# Mutational analysis of a nanobody designed against ribosomal protein bS6

The target was small ribosomal subunit protein bS6 from Endomicrobiia.

Target sequence: MNYESIFIISPEVPAEKIEELTTKAVKIIEDSKGTFKMSQQFGKKRFAYPINKLREGSYVYTEFSGNGETVNALESFFKFNDLIVRFLTVKIEKKKVVAKKTAKSEPQAAKTTNDKGEIK

Starting nanobody, numbered sequentially along the chain: QVQLVESGGGLVQAGGSLRLSCAASGITVSDLALAWYRQDPGKQRALVARIGLLGRTYYDDSVKGRFTISRDNAKNTVHLQMNSLKPEDTAVYYCNAIDMFEMGEYWGQGTQVTVSS

Predicted structure:
Amino acid sequence: MNYESIFIISPEVPAEKIEELTTKAVKIIEDSKGTFKMSQQFGKKRFAYPINKLREGSYVYTEFSGNGETVNALESFFKFNDLIVRFLTVKIEKKKVVAKKTAKSEPQAAKTTNDKGEIK
Amino acid sequence: QVQLVESGGGLVQAGGSLRLSCAASGITVSDLALAWYRQDPGKQRALVARIGLLGRTYYDDSVKGRFTISRDNAKNTVHLQMNSLKPEDTAVYYCNAIDMFEMGEYWGQGTQVTVSS
Repeated sequence: MNYESIFIISPEVPAEKIEELTTKAVKIIEDSKGTFKMSQQFGKKRFAYPINKLREGSYVYTEFSGNGETVNALESFFKFNDLIVRFLTVKIEKKKVVAKKTAKSEPQAAKTTNDKGEIK
Repeated sequence: QVQLVESGGGLVQAGGSLRLSCAASGITVSDLALAWYRQDPGKQRALVARIGLLGRTYYDDSVKGRFTISRDNAKNTVHLQMNSLKPEDTAVYYCNAIDMFEMGEYWGQGTQVTVSS
């Protein structure tokens, strides 16, 4: 299955550390049976509303393929990293090829994962 | 206020073409991951086509080669060009947008496409 993910890094984090965090995310994807496709930094952007008293953050976008294990590993990395403010992963349903017996086909399931961020 | 308004649905003979449009207001389509879904009576919405934030496209196998999703940043719209239509394409088509930066999801109200034999 194909995924898009975006994660927000605290605004004080310097560029080389952002690159380090991105490299770690790529490694987690590949170590979890996924395939990294691309990433892009969108830079620092203001939030519509403050998050943890922050008014902005640095955005990183990535595309990858994998499965639920890949997504779980990546999102665990985001959840347990103090430098990550928020994240969202969007699933592209319906892979062809072999017999499709999976009933999970709705993108709203990926939308709810960022609500489990325990950061206060 | 974010709104998505679909247009371009209607009745067409098999083999014909339709172009669906989804006009966005209150948000810029260049910031969105955009998709078209369709819903058959009594079924859940199913993904038809998707265009990611950076322009990569994905198609359901049943429409690949016949349908094309595109984004028009100047008009703030997303389109679904539907060629070689089949009766099986008859459904309500929904525009979907995910704001990858504000992490919100939006849906249009749907547009009916009916393909006659």

All structures and outcomes reported here were computed, and none was measured.

## 1. E105→W

Applied to the starting binder, E105→W was predicted to be detrimental to binding. The mutation exchanged an acidic CDR3 side chain for a bulky aromatic one. Neither version could be placed reliably on the target, so no contact explained the difference. The starting design remained the reference.

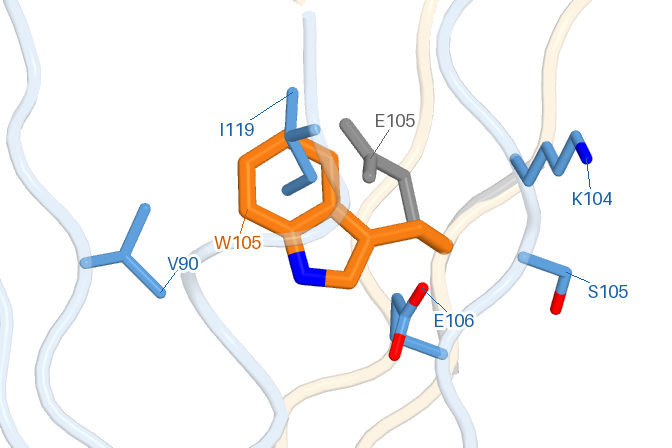
E105→W with target V90, K104, S105, E106 and I119, the old binder laid onto the new pose (old side chain gray, new one orange, target residues blue). These views use one predicted model apiece and draw its polar contacts as dashes; the description keeps to bonds found in a majority of the models.

## 2. R56→T

In simulations of the complex, the R56→T mutant was predicted to bind far more favorably than the reference. With arginine at this CDR2 position, the binder had no well-defined placement. With threonine it settled onto the target's strands, and T56 formed a hydrogen bond to target E63. A short hydroxyl-bearing side chain may have fitted where the long, flexible arginine did not, although one bond hardly explained so large a change. This mutant became the reference.

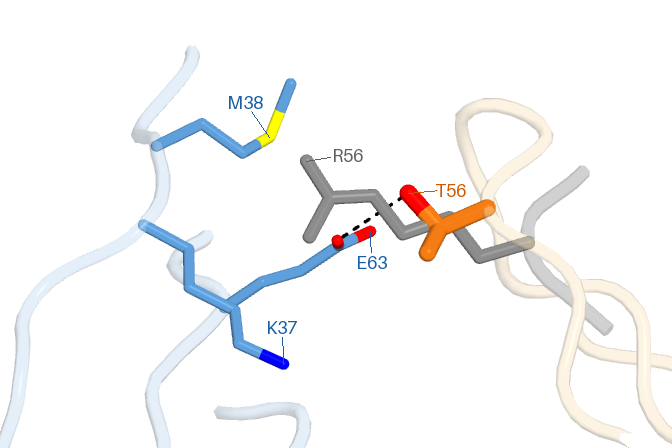
R56→T with target K37, M38 and E63.

## 3. N96→S and F101→V

The binder carrying N96→S and F101→V was a far weaker predicted hit than the reference. In CDR3, N96 had made no lasting target contact, whereas F101 had rested against target I6, F42, K45 and Y59, with a backbone hydrogen bond to Y59. The mutant lost its defined binding mode. Valine was plausibly too small to replace the ring, but an effect of S96 could not be excluded. Both mutations were discarded.

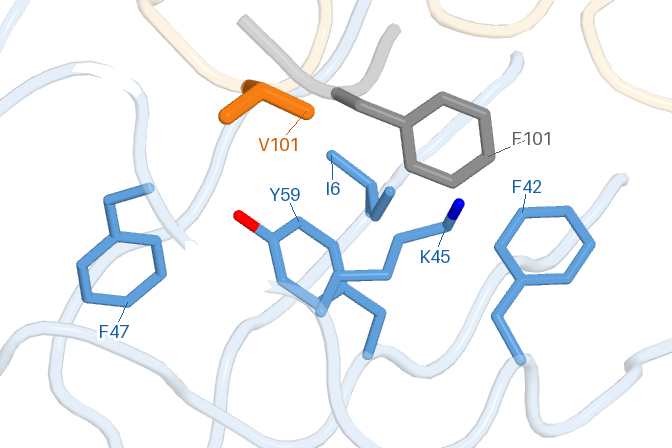
F101→V with target I6, F42, K45, F47 and Y59.

## 4. M100→Y and M103→E

Following M100→Y and M103→E, predicted affinity fell sharply, and neither mutation was kept. In CDR3, Y100 retained the methionine's contacts with target E4, I6, Y61 and V90, and added contact with L88 and a hydrogen bond to E4. M103 had lain against target I8, R86, F87 and L88, whereas E103 made only a salt bridge to R86.

Elsewhere, binder R50 paired with target E4, but the backbone hydrogen bonds from binder L53 to target E4 and from binder F101 to target Y59 disappeared. The new polar contacts apparently did not repay the lost nonpolar burial and backbone bonding.

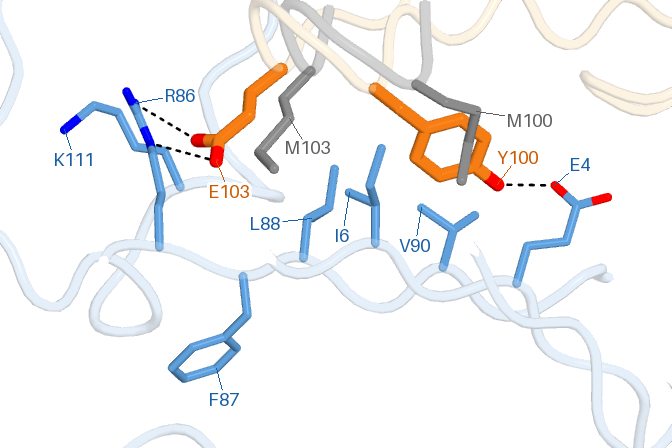
M100→Y and M103→E with target E4, I6, R86, F87, L88, V90 and K111.

## 5. Y58→P

The Y58→P mutation was computed to destabilize the complex severely and was rejected. The CDR2 tyrosine had leaned on target N2 and I92, while proline only grazed I92. Proline lacks the aromatic ring's reach and also constrains the backbone, either of which could have mattered. A new salt bridge from binder R50 to target E4 did not rescue the mutant.

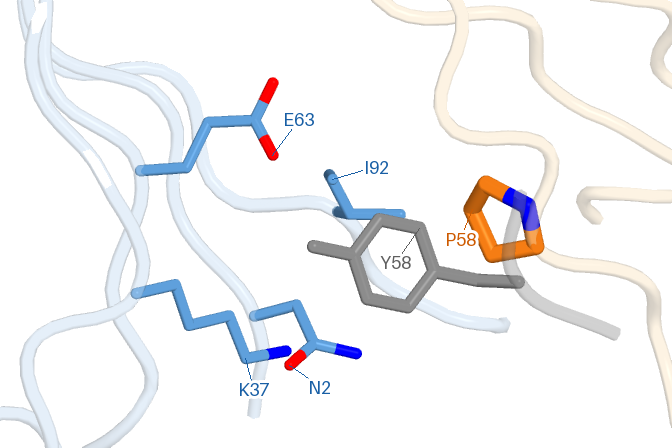
Y58→P with target N2, K37, E63 and I92.

## 6. N96→E and F101→W

Together, N96→E and F101→W were predicted to be highly detrimental to binding. The mutant had no dependable placement, so the contacts of F101 with target I6, F42, K45 and Y59 could no longer be assigned. Tryptophan preserved aromatic character but may have been too large for this site. The new charge at binder position 96 could also have disturbed CDR3. The reference was unchanged.

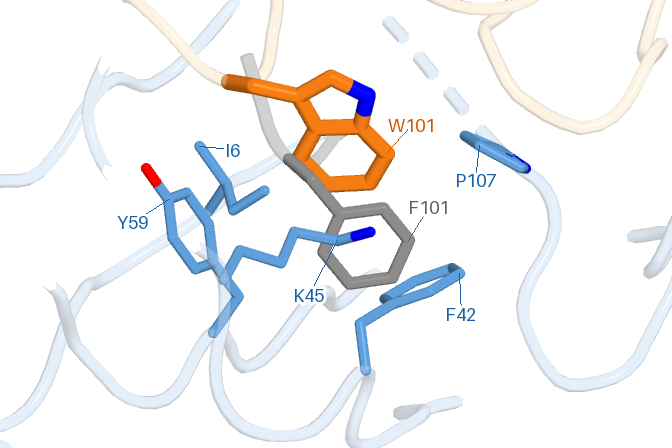
F101→W with target I6, F42, K45, Y59 and P107.

## 7. G52→L and G104→E

The mutant with G52→L and G104→E was computed to bind more favorably than the reference. G52 in CDR2 had only brushed target E4 and Y61, whereas leucine lay against E4, E63 and I92. Binder Y58 also gained a hydrogen bond to target K37. Position 104 in CDR3 made no persistent contact as either residue.

Leucine probably filled empty space beside the target isoleucine and the aliphatic stems of the glutamates, although the two mutations were not tested separately. Both were carried into the new reference.

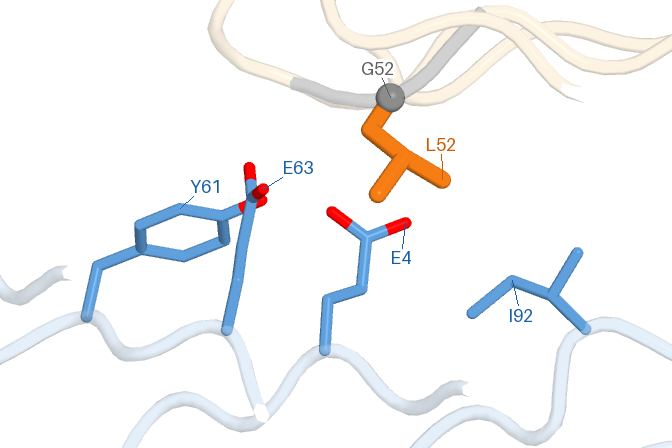
G52→L with target E4, Y61, E63 and I92.

## 8. N96→R and Y106→I

The binder with N96→R and Y106→I was a much weaker hit in the predictions and was set aside. Neither CDR3 position contacted the target steadily, before or after mutation. Nevertheless, the binder shifted, losing the contact of framework Q44 with target V97 and the hydrogen bond of binder Y58 to target K37. Direct contacts did not explain this, and the mutated residues may instead have supported the shape of the loop.

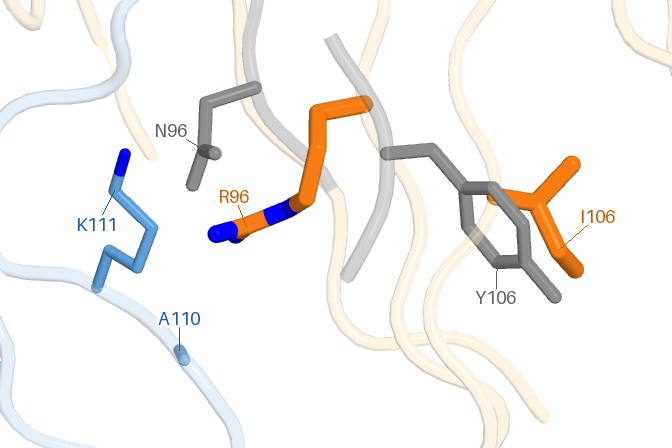
N96→R and Y106→I with target A110 and K111.

## 9. L52→P and L54→F

Modelled affinity decreased greatly after L52→P and L54→F, so the reference stood. In CDR2, P52 still met target E4 and I92 but no longer E63. L54 had covered target M38, Q40, F42 and Y61. Phenylalanine kept only F42 and Y61, while gaining a backbone hydrogen bond to target E4.

The binder moved, and its framework residues Y37 and R45 formed hydrogen bonds to the target backbone at K94 and V97, respectively. Meanwhile binder L53, T56 and Y58 lost hold of target F42, E63 and N2, in that order. The proline, the larger ring or both probably unseated CDR2.

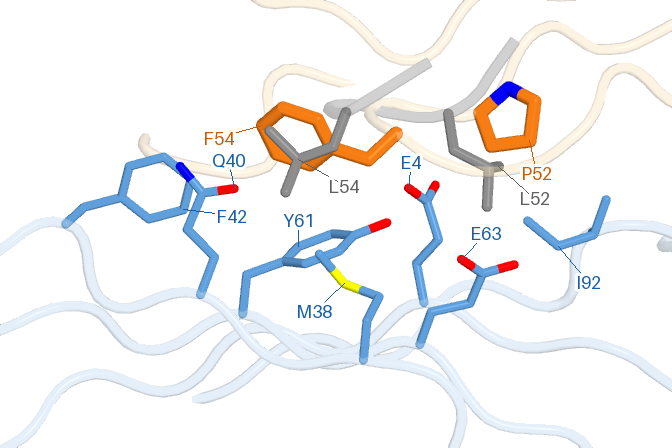
L52→P and L54→F with target E4, M38, Q40, F42, Y61, E63 and I92.

## 10. Y58→K and F101→N

The combination of Y58→K and F101→N strongly destabilized the predicted complex and was dropped. No reliable binding mode remained. The mutations removed both the CDR2 ring that engaged target N2, K37 and I92 and the CDR3 ring that lay against target I6, F42, K45 and Y59. Asparagine offers little nonpolar surface, and lysine might have been repelled by target K37, but their effects could not be separated.

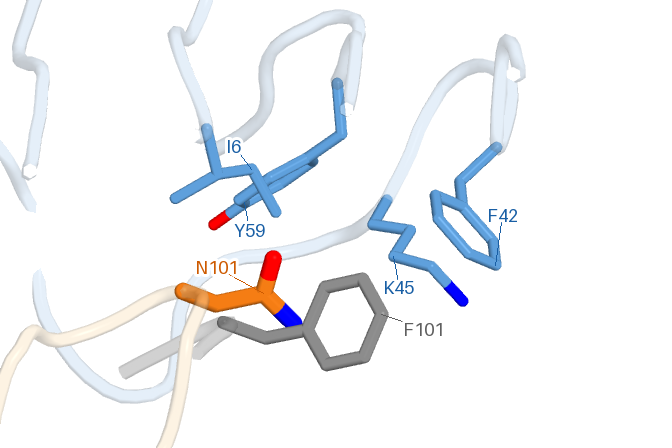
F101→N with target I6, F42, K45 and Y59, the mutant laid onto the earlier design's pose.

## 11. L52→R and I98→P

Applied to the reference, L52→R and I98→P were predicted to be very harmful to binding. L52 had occupied the space by target E4, E63 and I92, and I98 in CDR3 had contacted target V90. The mutant could not be positioned with certainty. Although arginine complemented the two acids in charge, it may have been too long, or proline may have distorted CDR3. Neither was retained.

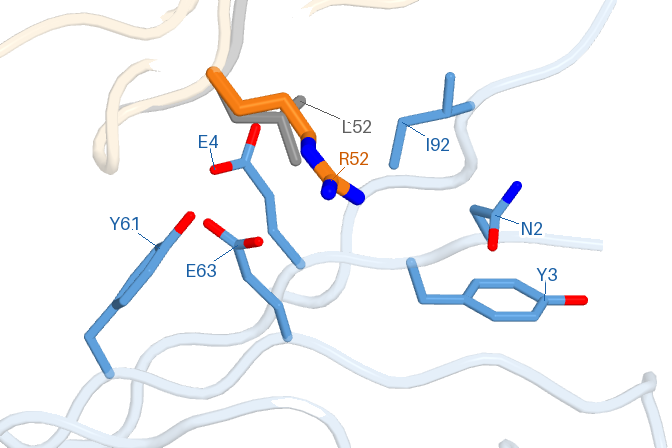
L52→R with target N2, Y3, E4, Y61, E63 and I92, the mutant laid onto the earlier design's pose.

## 12. R50→M and E105→D

In simulations, the R50→M and E105→D mutant was predicted to bind far less favorably than the reference, and it was discarded. R50 in CDR2 had rested on target I92, and E105 on target Q108. One mutation removed a positive charge and the other shortened an acid, after which the binding mode became uncertain. These modest contacts did not readily account for so large a loss.

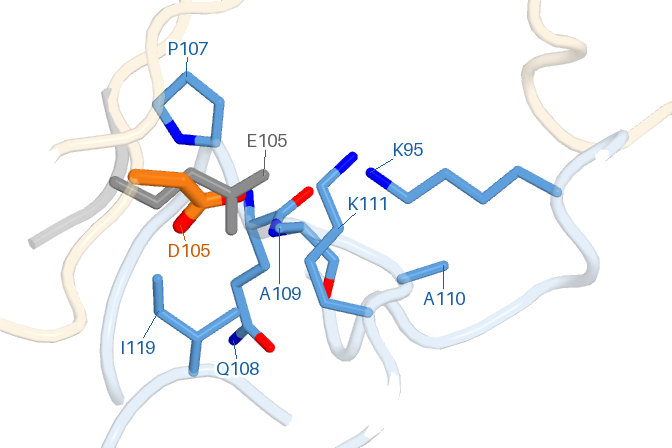
E105→D with target K95, P107, Q108, A109, A110, K111 and I119, the mutant laid onto the earlier design's pose.

## 13. L52→D

The binder with L52→D was predicted to be a far weaker hit and was not pursued. Aspartate gave up the leucine's contacts and placed a negative charge close to target E4 and E63. Binder R50 gained a salt bridge to target E4, but the hydrogen bonds from binder L53, T56 and Y58 to target E4, E63 and K37, respectively, were lost. Charge repulsion most likely loosened CDR2 as a whole.

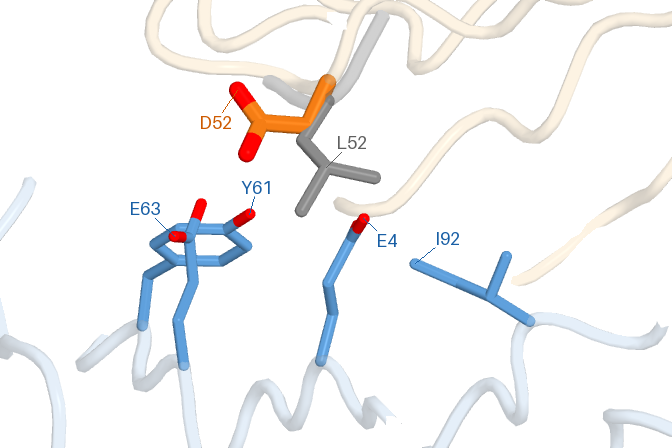
L52→D with target E4, Y61, E63 and I92.

## 14. L54→M

Predicted affinity was roughly maintained following L54→M. Methionine contacted target M38, Q40, F42 and Y61, just as leucine had. This patch therefore seemed to accept either aliphatic side chain, the two being similar in volume. With no clear gain, leucine stayed in the reference.

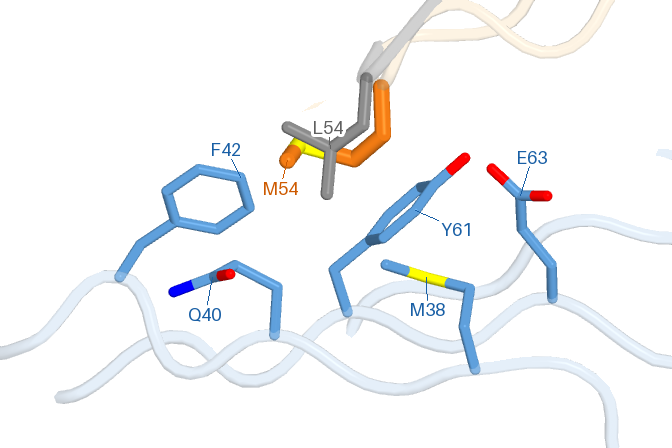
L54→M with target M38, Q40, F42, Y61 and E63.

## 15. Y58→S

The Y58→S mutation destabilized the modelled complex and was rejected. Serine made only glancing contact with target I92 and E93, and it preserved neither the contact with N2 nor the hydrogen bond to K37. Binder L54 also lost target F42, and binder T56 its bond to target E63. A hydroxyl apparently could not substitute for the ring that carried it. The penalty was milder than for proline, perhaps because serine leaves the backbone freer.

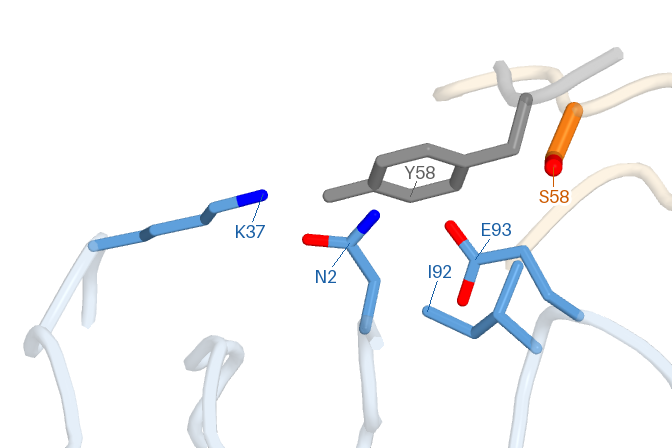
Y58→S with target N2, K37, I92 and E93.

## 16. L53→Q

On its own, L53→Q was predicted to be severely detrimental, and it was not kept. This CDR2 leucine had lain against target F42 and Y61 while its backbone hydrogen-bonded to target E4. With glutamine, the binder had no settled position. Since the backbone groups were unchanged, the likely cause was a polar amide at a site suited to hydrophobic contact with aromatic rings.

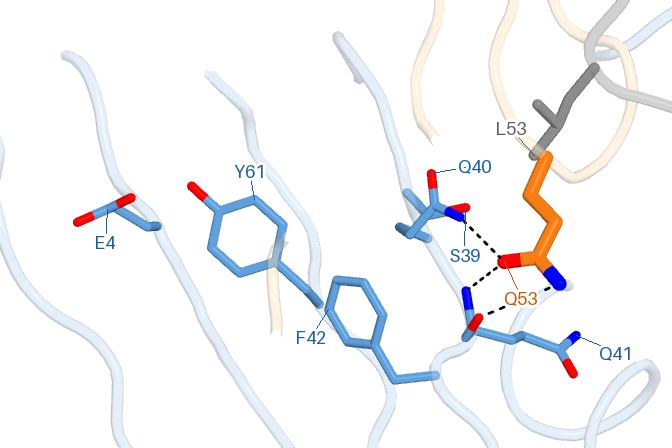
L53→Q with target E4, S39, Q40, Q41, F42 and Y61.

## 17. M103→Q

The M103→Q mutant was computed to bind less favorably than the reference and was discarded. Glutamine still reached target R86 and L88 but lost I8 and F87, and a new contact between binder M100 and target S5 did not compensate. Because the two side chains are similar in length, the loss pointed to methionine's nonpolar character, in keeping with the earlier mutant containing E103.

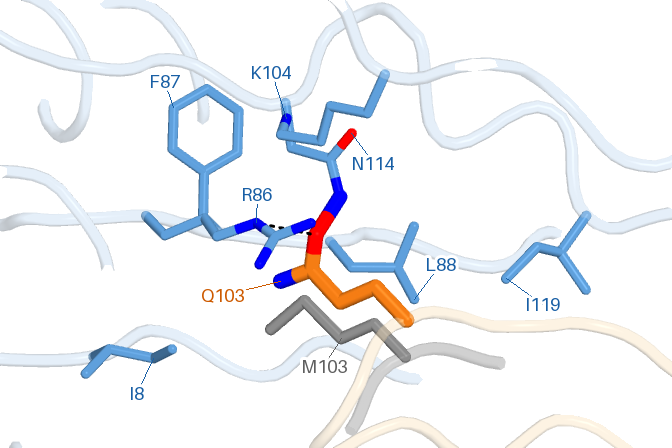
M103→Q with target I8, R86, F87 and L88, along with K104, N114 and I119.

## The resulting design and the preferences of the target

The best design was mutant 7, which carried R56→T, G52→L and G104→E. It had a well-defined modelled interface and was predicted to bind far better than the starting nanobody.

Final sequence: QVQLVESGGGLVQAGGSLRLSCAASGITVSDLALAWYRQDPGKQRALVARILLLGTTYYDDSVKGRFTISRDNAKNTVHLQMNSLKPEDTAVYYCNAIDMFEMEEYWGQGTQVTVSS

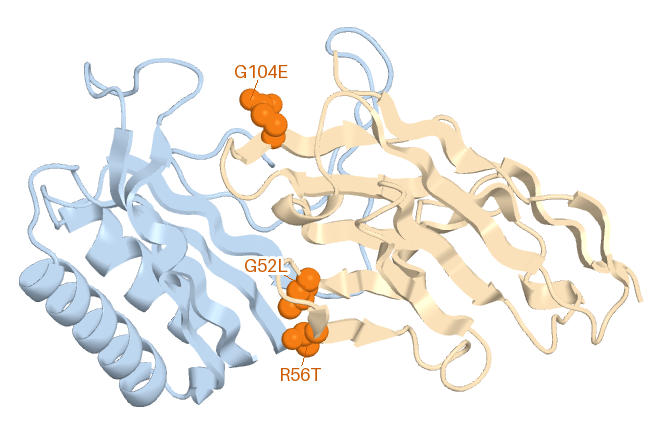
The final complex, with the target in pale blue, the binder in pale orange and the side chains that differ from the start as orange spheres.

The predictions favored a largely hydrophobic interface in which CDR2 and CDR3 covered the target's strands. In CDR2, they favored leucine at position 52 beside target E4, E63 and I92, leucine at 53 against target F42 and Y61, and leucine or methionine at 54. Threonine at 56 hydrogen-bonded to target E63, and tyrosine at 58 spanned target N2, K37 and I92.

In CDR3, the favored design placed I98 and M100 by target V90, F101 among target I6, F42, K45 and Y59, and M103 against target I8, R86, F87 and L88. Every replacement of F101 fared badly, though always alongside another mutation. The same held for N96, despite its lack of steady target contact.

The predictions disfavored an acid at binder position 52, glutamine at 53 or 103, and small residues at 58. Every mutant with an added proline also did poorly, and new salt bridges did not make up for lost hydrophobic contact and hydrogen bonds.